# Antibody mutations around the active-site tryptophan of a thioredoxin

A tryptophan just ahead of the paired active-site cysteines was the most distinctive residue of this site on thioredoxin from Ligilactobacillus. The binder was an antibody Fv. All structures and effects on binding described here came from a prediction model, and none from a laboratory experiment.

Target sequence: MVKRLTDDNFKKETSNGFSLVAFIAPWCPPCKRQAPVIDELDSEVGKLITVGRLDTDENPETSKEFSIMTIPTMMLLKDGKKVKQLTGFHNKEELIGMVGKYMTSKKHLFRKEFSND

Starting design: VH: EVQLVESGGGLVQPGGSLRLSCAASGFTFSSDFMNWVRQAPGKGLEWVGEIELKWFFGTTHYAESVKGRFTISRDDSKNSLYLQMNSLKTEDTAVYYCARDNFEQDPSGKWTNGFDPWGQGTTVTVSS VL: DIVMTQTPLSLSVTPGQPASISCKSSQSLVNILGRTHLNWVLQKPGQSPQRLIYEASNRASGVPDRFSGSGSGTDFTLKISRVEAEDVGVYYCMQLFRPRTFGQGTKLEIK

Predicted structure:
């Protein structure tokens, strides 16, 4: 189930492992379109990573910390630190692809070039 | 044309219960946050509560004056919003309006906010 | 809760003259993305409320240009440049953070 993230619980919920956080607001029409995609993502990878939503109107401290300037913003974190963000609407395949890339990056001597953003 | 029509108002004794309905037409009801606002006789407007979309968290929020006694629900298949009012008090006497949160792009490209439309209201009277 | 304070609570205006209504909030209504969560709402006699101004300064569809909203942060003003008979009613400011709250209302009457 997608977690409701707040200024109070954000650090606790995202400090270990991978987290995908959707920064949103109720007045944001593209956030409405994005919402079912985030639910589908959670159903597929929610046992492997934390999937959460944060309302920027109700949680300004976290929004300021990550310099959120537009919504929706989907942010991938590892151990509480941003590793990638996408702004605007993104479909499920794009989000799964991003998560998979950062979780399953493999490094061999001849494959080091794939350790990028 | 976009319309909201409330119904279910009436006279009820203190401690009683009443269920209000709000029928929506002319817009995609399942895509909008919905609100209840009330107005006691001769008084100003008071927000009662809201219901979010399931995809946004699916939760309800209430004014402190009604929390624990009132429950907002929606049935998207019937384009209907509901307000279940329990343990009614004389202070709950009011006209009850439903209202849609309006987040649309206006002709100039700006995004609106606030309530549009409002229903016509339904009157609840709580007295012995 | 954000407290919304309107002044005056009652206003009697000669037709054709200007009117001005003040609304103050107990905290800023500008969110982190720079949007202002303030509306003006009009309730004409015997009618449901209707949105007049959104985001402090934008007229809703169908609202005459004699209505203007201004202000930012915590101090807001609604002005009517030339009051007409159809403008009678109660004007509310409303903030859109949760819980949503209204000012007390300003009753506008014609002398």
């Amino acid at each position: 189930m997608v977690k409701r993230l707040t200024d109070d619980n954000f650090k606790k919920e995202t400090s270990n492992g991978f987290s995908l956080v959707a920064f949103i607001a109720p007045w944001c029409p593209p956030c409405k379109r994005q919402a079912p995609v985030i639910d589908e993502l959670d159903s597929e990878v929610g046992k492997l990573i934390t999937v959460g939503r944060l309302d920027t109107d109700e949680n300004p401290e976290t929004s300021k910390e990550f310099s959120i300037m537009t919504i929706p913003t989907m942010m991938l974190l590892k151990d509480g630190k941003k590793v990638k963000q996408l702004t605007g609407f993104h479909n499920k395949e794009e989000l799964i692809g991003m998560v998979g890339k950062y979780m399953t990056s493999k490094k061999h001597l001849f494959r080091k070039e794939f350790s990028n953003d | 044309e976009v319309q909201l029509v409330e119904s279910g108002g009436g006279l009820v004794q203190p401690g009683g219960s009443l269920r209000l309905s709000c029928a929506a037409s002319g817009f995609t009801f399942s895509s909008d946050f919905m609100n209840w606002v009330r107005q006691a006789p001769g008084k100003g407007l008071e927000w009662v509560g809201e219901i979010e979309l399931k995809w946004f968290f699916g939760t309800t929020h209430y004014a402190e004056s009604v929390k624990g006694r009132f429950t907002i629900s929606r049935d998207d298949s019937k384009n209907s919003l509901y307000l279940q009012m329990n343990s009614l008090k004389t202070e709950d006497t009011a006209v009850y309006y439903c209202a849609r949160d309006n987040f649309e792009q206006d002709p100039s490209g700006k995004w609106t906010n606030g309530f549009d439309p409002w229903g016509q209201g339904t009157t609840v009277t709580v007295s012995s | 809760d954000i407290v919304m304070t309107q002044t005056p609570l009652s206003l009697s205006v000669t037709p054709g003259q200007p009117a001005s209504i003040s609304c103050k909030s107990s905290q800023s209504l500008v969110n982190i993305l720079g949007r202002t969560h303030l509306n003006w709402v009009l309730q004409k006699p015997g009618q449901s409320p209707q949105r007049l101004i959104y985001e402090a300064s934008n007229r809703a569809s169908g609202v005459p240009d004699r209505f203007s909203g201004s202000g930012s942060g915590t101090d807001f003003t609604l002005k009517i440049s030339r009051v007409e008979a159809e403008d009678v009613g109660v004007y509310y400011c409303m903030q859109l953070f949760r819980p949503r709250t209204f000012g007390q209302g300003t009753k506008l009457e014609i002398k």

Numbering is sequential along each chain. Antibody residues are marked heavy or light, and unmarked residues are the target's. Each mutant was compared with the parent sequence, meaning the best design up to that point.

Initially, CDR-H3 and CDR-L1 met at the tryptophan, Trp27. CDR-H1 reached Lys32, CDR-H2 extended to Arg4, and CDR-L3 faced the acidic Asp55, Asp57 and Glu58.

## Heavy F56Y and light R98K

Heavy Phe56 lay against Ile24, Ala25 and Pro26, while light Arg98 formed a salt bridge with Asp55. Substituting tyrosine and lysine left the prediction about level, so the parent sequence stayed. The tyrosine kept the packing and hydrogen-bonded to Asp55, while the lysine paired with Glu58 but approached the positive Arg4. These effects may have cancelled.

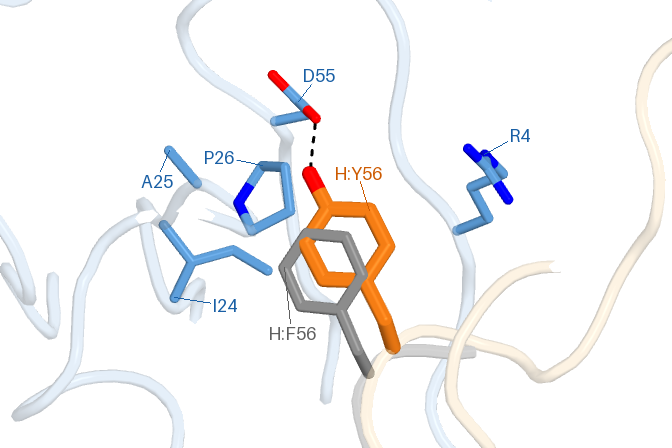
Heavy F56Y, with the old side chain gray, the new one orange, and target residues including Ile24, Pro26 and Asp55 blue. These views use one predicted model apiece and draw its polar contacts as dashes; the text goes by what most predictions agree on, which may be fewer bonds.

## Heavy F33Y and light F97N

Heavy Phe33, touching Pro26, acquired a hydroxyl, and light Phe97, touching Asp57, became a small amide. A large predicted loss followed. The model could not place the antibody reliably, leaving the cause unclear.

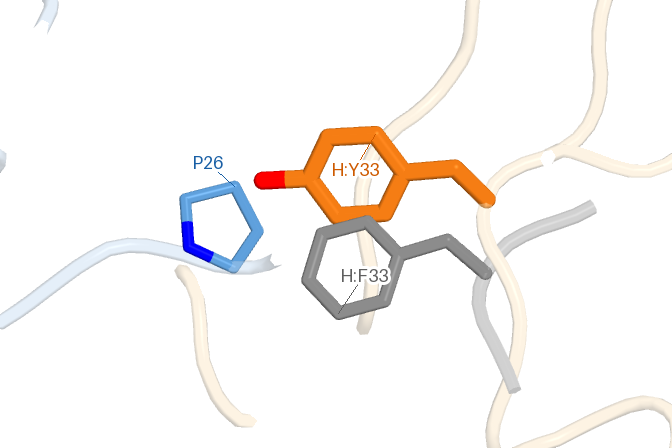
Heavy F33Y beside target Pro26.

## Heavy W55T/F103E

Threonine replaced heavy Trp55 on the helix at Ala35 and Pro36, and glutamate replaced heavy Phe103 against Pro26 and Trp27. The predicted loss was large, with no dependable structure. Burying a charge against nonpolar rings may have been costly, though neither mutation was tested alone.

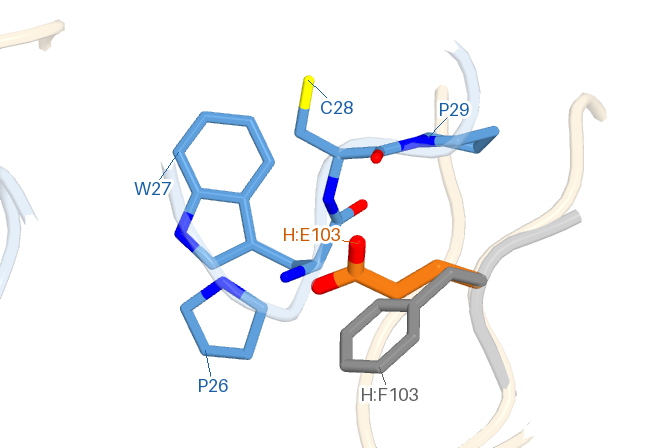
Heavy F103E laid onto the parent's pose, near target Pro26, Trp27 and Pro29.

## Heavy F103E and light F97L

The same glutamate beside Pro26 and Trp27 came with leucine in place of light Phe97, the neighbour of Asp57. This gave a large predicted loss and an uncertain pose. The recurrence cast suspicion on the glutamate without clearing the leucine.

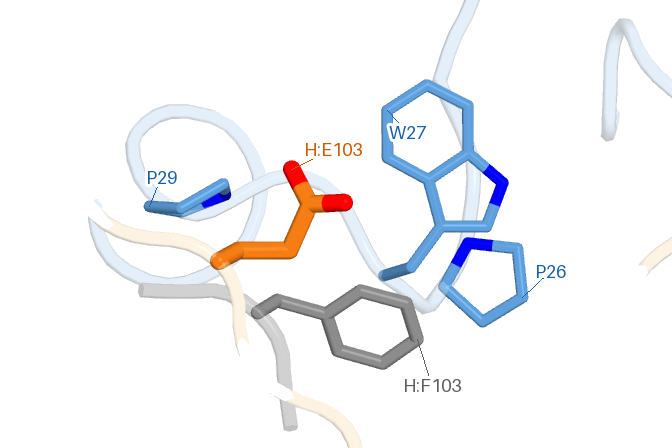
Heavy F103E with target Pro26, Trp27 and Pro29.

## Light N31D/L33V

Light Asn31 hydrogen-bonded to Asp57, and light Leu33 occupied a hydrophobic patch formed by Trp27, Ile68, Met69 and Ile71. Aspartate and valine brought a large predicted loss. No trustworthy pose emerged, but aspartate might have repelled Asp57, and valine might have been too short for the patch.

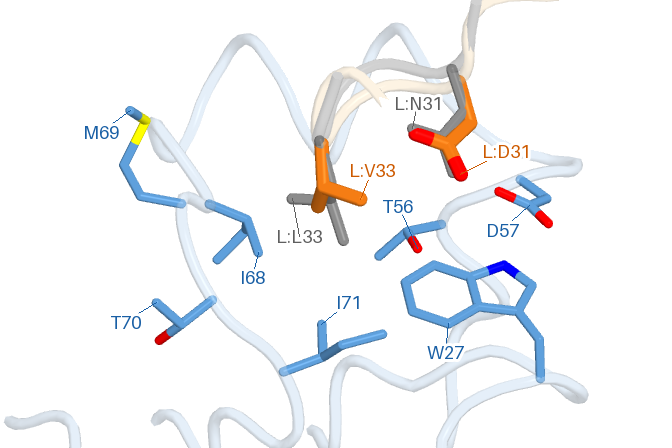
Light N31D/L33V laid onto the parent's pose, near target Trp27, Asp57 and Ile71.

## Heavy S31A and light R98K

Heavy Ser31 made a backbone hydrogen bond to Lys32, and light Arg98 contacted Asp55 and Glu58. With alanine and lysine, the mutant showed a predicted loss and could not be positioned confidently. The contacts offered no clear explanation, since alanine retained the backbone and this lysine had been tolerated alongside heavy F56Y.

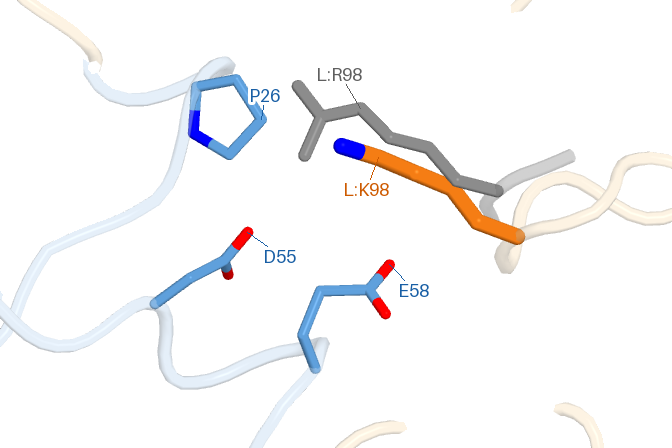
Light R98K with target Asp55 and Glu58.

## Heavy F103N

Heavy Phe103, against Pro26 and Trp27, became asparagine. The result was a predicted gain, and this mutant became the parent sequence. Asparagine still touched Trp27, while heavy Trp111 newly reached Trp27 and Cys28. A smaller, neutral residue probably let that tryptophan settle closer, without the charge that glutamate had brought.

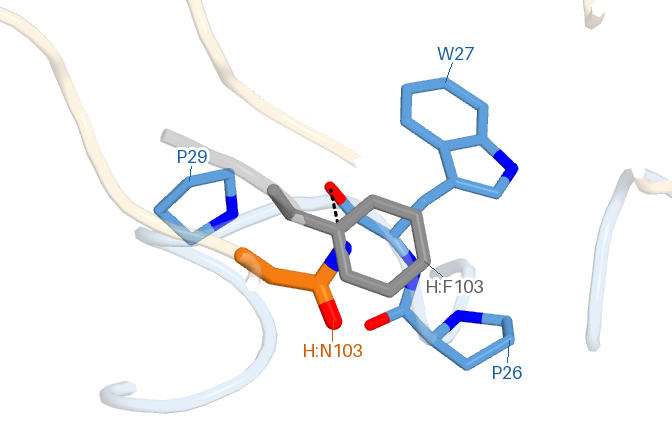
Heavy F103N beside target Pro26, Trp27 and Pro29.

## Heavy F33Y and light L33M/H37W

Heavy Phe33 rested on Pro26, light Leu33 sat in the hydrophobic patch, and light His37 hydrogen-bonded to Trp27 and Asp57. Changing them to tyrosine, methionine and tryptophan produced a large predicted loss, with the pose unresolved. Tryptophan may have been too bulky for the histidine's niche, although heavy F33Y had also accompanied an earlier loss.

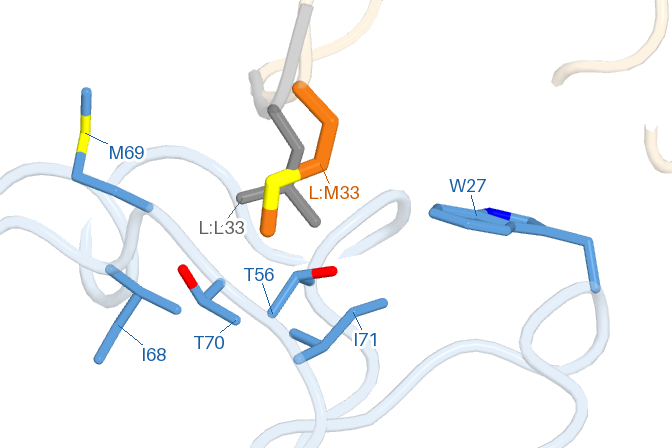
Light L33M among target Trp27, Ile68, Met69 and Ile71.

## Heavy W55S and light L33F/F97L

Serine replaced heavy Trp55 at Ala35, phenylalanine replaced light Leu33 in the hydrophobic patch, and leucine replaced light Phe97 at Asp57. Together they gave a predicted loss.

The serine hydrogen-bonded to Asp39, and the phenylalanine additionally reached Thr56 and Thr70. However, light Leu97 made no lasting contact, light Asn31 released Asp57, and heavy Glu52 and heavy Thr59 released Arg4. The broken polar interactions may have outweighed the added packing.

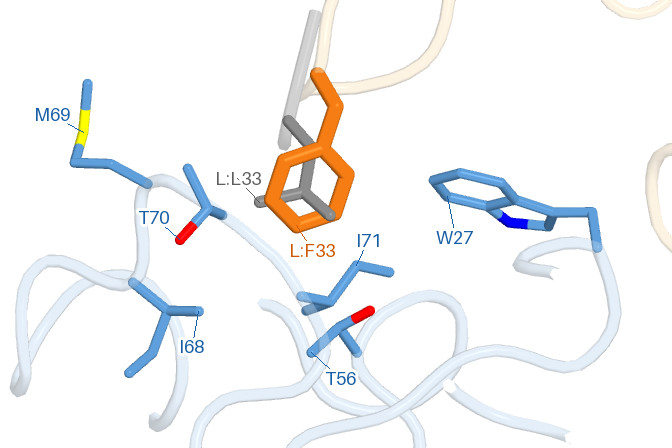
Light L33F with target Trp27, Thr56, Thr70 and Ile71.

## Heavy W55S and light L33F

The mutations at Ala35 and the hydrophobic patch were repeated with light Phe97 intact. This yielded a predicted gain, and both were carried forward. Heavy Ser55 touched Ala35 and Pro36 and kept the backbone bond to Arg53, heavy Phe56 reached Cys31, and light Phe33 again spread across the patch. Fuller packing plausibly helped, though neither mutation could claim sole credit.

Only light F97L separated this mutant from the previous one, which isolated it as unfavorable in this background. The ring may have steadied the antibody's orientation.

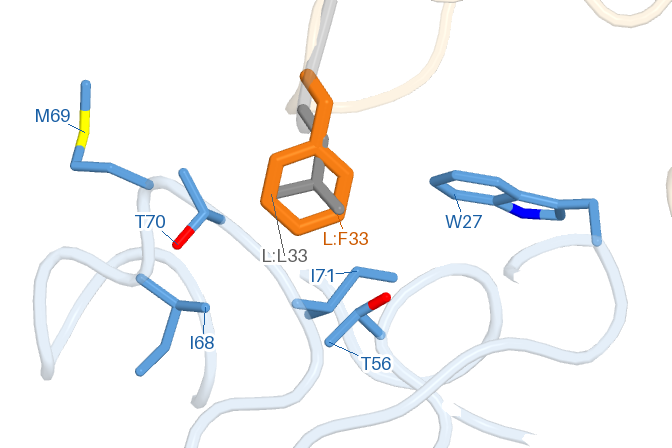
Light L33F against target Trp27, Thr56 and Ile68 through Ile71.

## Heavy Q105W and light F33T/R35V

Heavy Gln105, which grazed Pro29, became tryptophan. Light Phe33 in the patch and light Arg35 against Trp27 became threonine and valine. The outcome was a large predicted loss without a reliable structure. The shorter light-chain residues probably left Trp27 and its surroundings poorly covered.

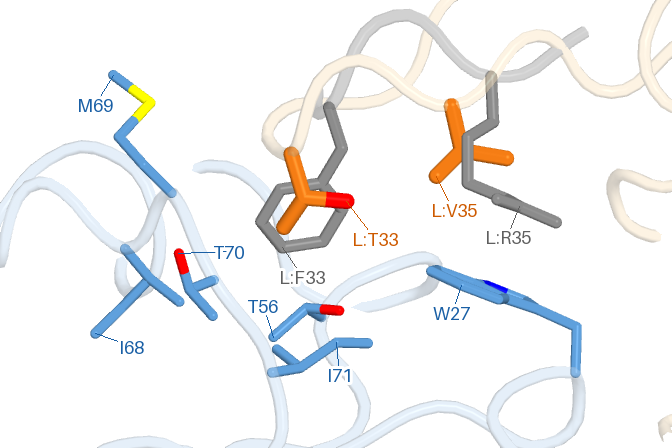
Light F33T/R35V near target Trp27, Met69 and Ile71.

## Heavy E52D/T59A/W111Q

Heavy Glu52 and heavy Thr59 held Arg4 by a salt bridge and a hydrogen bond, while heavy Trp111 covered Trp27 through Pro30. Mutating all three led to a large predicted loss. Neither aspartate nor alanine held Arg4, and glutamine bonded to the Trp27 backbone but gave up Cys28 and Pro30. Reduced reach at either site could have been responsible.

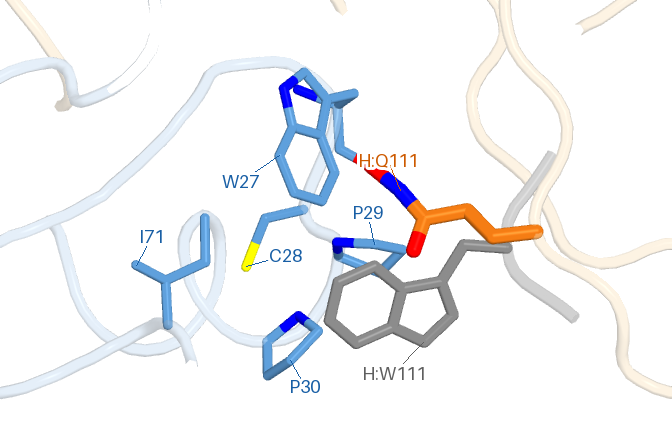
Heavy W111Q beside target Trp27, Cys28, Pro29 and Pro30.

## Heavy E52D and light F97R

Heavy Glu52, the partner of Arg4, was shortened again, while light Phe97 at Asp57 became arginine. The model returned a large predicted loss. The aspartate sat near the similarly charged Asp55, and light Asn31 lost its bond to Asp57. The arginine found no stable partner, suggesting that opposite charge was insufficient without suitable geometry.

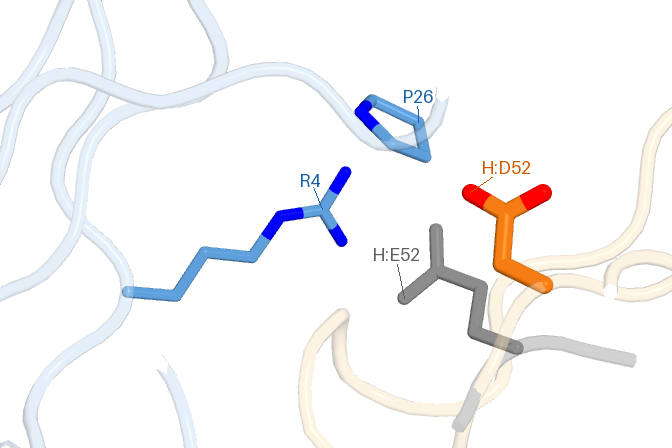
Heavy E52D with target Arg4 and Pro26.

## Heavy F57L/T112R

Heavy Phe57 lay across Arg4, Arg53 and Asp55, and heavy Thr112 only brushed Trp27. Leucine and arginine at these positions gave a large predicted loss. The leucine contacted Val2 and Arg4, the arginine engaged nothing consistently, and heavy Glu52 came close to Asp55. That repulsion, or difficulty accommodating arginine near Trp27, may have contributed.

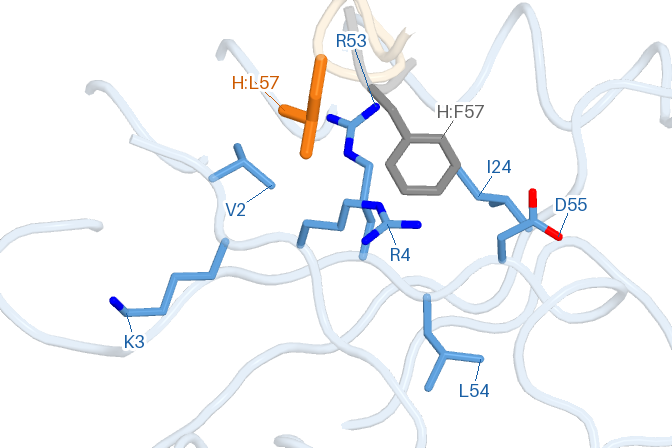
Heavy F57L near target Val2, Arg4, Arg53 and Asp55.

## Heavy E52Y/F56N

Tyrosine replaced heavy Glu52 opposite Arg4, and asparagine replaced heavy Phe56, which nestled between Ile24, Ala25, Pro26 and the adjoining helix. There was a large predicted loss, and the placement was uncertain. Removing both a salt bridge and a well-enclosed hydrophobic ring was the likely reason.

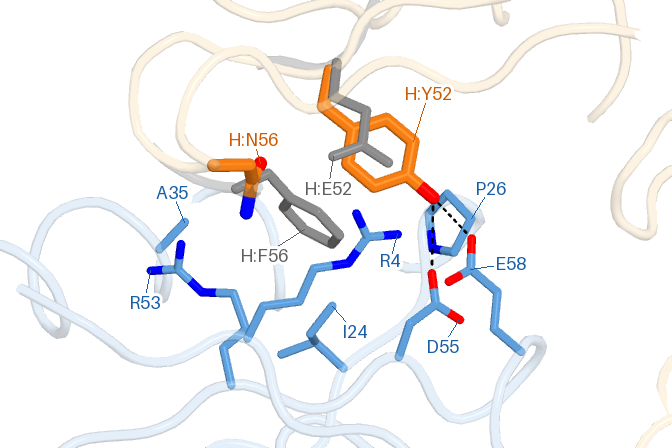
Heavy E52Y/F56N with target Arg4, Ile24, Pro26 and Ala35.

## Heavy D32E/D101Y

Heavy Asp32, salt-bridged to Lys32, was lengthened to glutamate, and heavy Asp101, which had no persistent contact, became tyrosine. A predicted gain made this the parent sequence. The salt bridge survived, the tyrosine met Pro26 and Trp27, and heavy Asn103 hydrogen-bonded to Lys32 and the Pro26 backbone. Removing a charge near the nonpolar rings may have helped, as may the glutamate's longer reach.

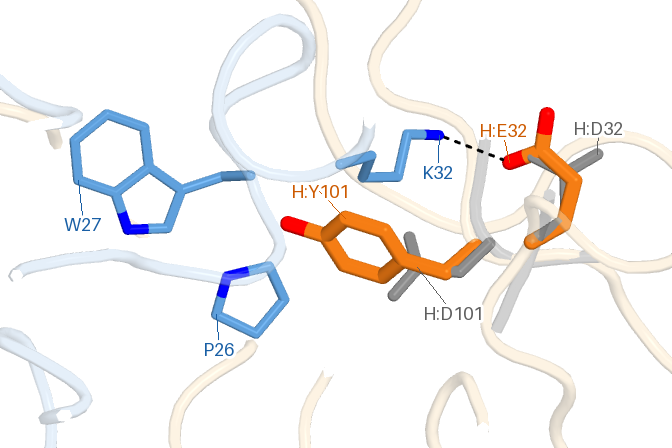
Heavy D32E/D101Y beside target Pro26, Trp27 and Lys32.

## Heavy F57G/Y101L/K110R

Glycine replaced heavy Phe57 against Arg4 and Arg53, leucine replaced heavy Tyr101 against Pro26 and Trp27, and arginine replaced heavy Lys110, which had no regular partner. The combination produced a predicted gain and was kept.

The new residues made little or no target contact themselves. Instead, Arg4 gained a salt bridge with heavy Glu52 and a backbone hydrogen bond with heavy Phe56, while light His37 recovered a bond to Trp27. Glycine's flexibility may have let CDR-H2 settle around Arg4, but its effect was not isolated.

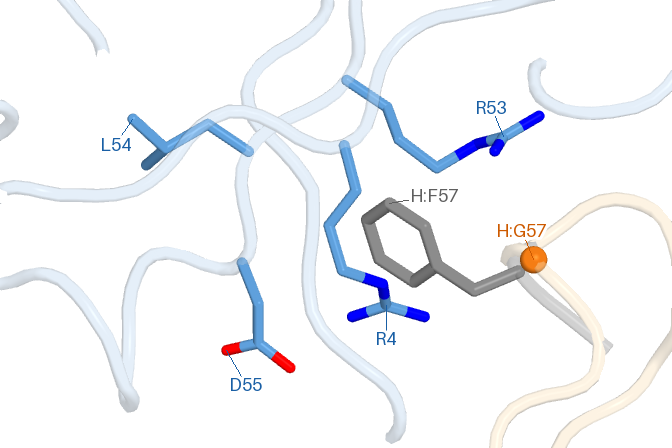
Heavy F57G near target Arg4, Arg53 and Asp55.

## The final design

This last mutant was the overall best, a large predicted gain over the start. It carried heavy D32E/W55S/F57G/D101L/F103N/K110R and light L33F.

Final sequence: VH: EVQLVESGGGLVQPGGSLRLSCAASGFTFSSEFMNWVRQAPGKGLEWVGEIELKSFGGTTHYAESVKGRFTISRDDSKNSLYLQMNSLKTEDTAVYYCARLNNEQDPSGRWTNGFDPWGQGTTVTVSS VL: DIVMTQTPLSLSVTPGQPASISCKSSQSLVNIFGRTHLNWVLQKPGQSPQRLIYEASNRASGVPDRFSGSGSGTDFTLKISRVEAEDVGVYYCMQLFRPRTFGQGTKLEIK

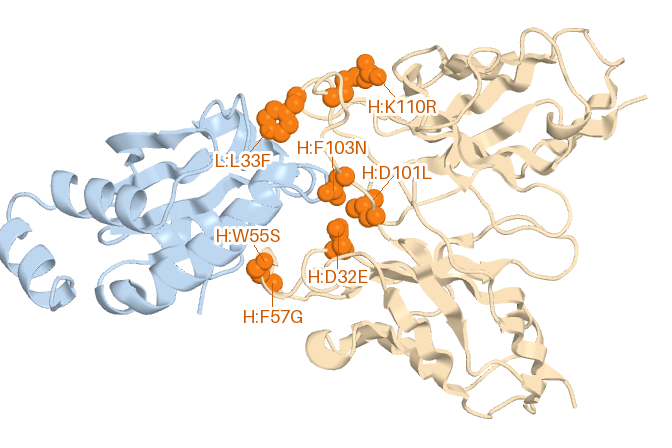
The final complex, with the target pale blue, the antibody pale orange, and side chains that differ from the start as orange spheres.

## What the predictions favored

Around Trp27, the predictions favored broad nonpolar cover, with tryptophan at heavy 111 over the active-site segment, phenylalanine at light 33 in the hydrophobic patch, and the long light Arg35 alongside. Neutral residues suited the space nearby: asparagine at heavy 103, and leucine or tyrosine at heavy 101. Phenylalanines at heavy 33 and heavy 56 extended the packing toward Pro26, Ile24 and the helix, whereas heavy 55 and heavy 57 did not need rings.

The favored polar partners matched the target in both chemistry and reach. Heavy Glu52 and heavy Thr59 held Arg4, an acid at heavy 32 met Lys32, light Asn31 and light His37 bonded to Asp57, and light Arg98 paired with Asp55 and Glu58.

The clearest change to avoid was replacing light Phe97, even though it had little direct contact. Evidence from combined mutations also argued against glutamate at heavy 103, tyrosine at heavy 33, a shorter acid at heavy 52, and small branched residues at light 33.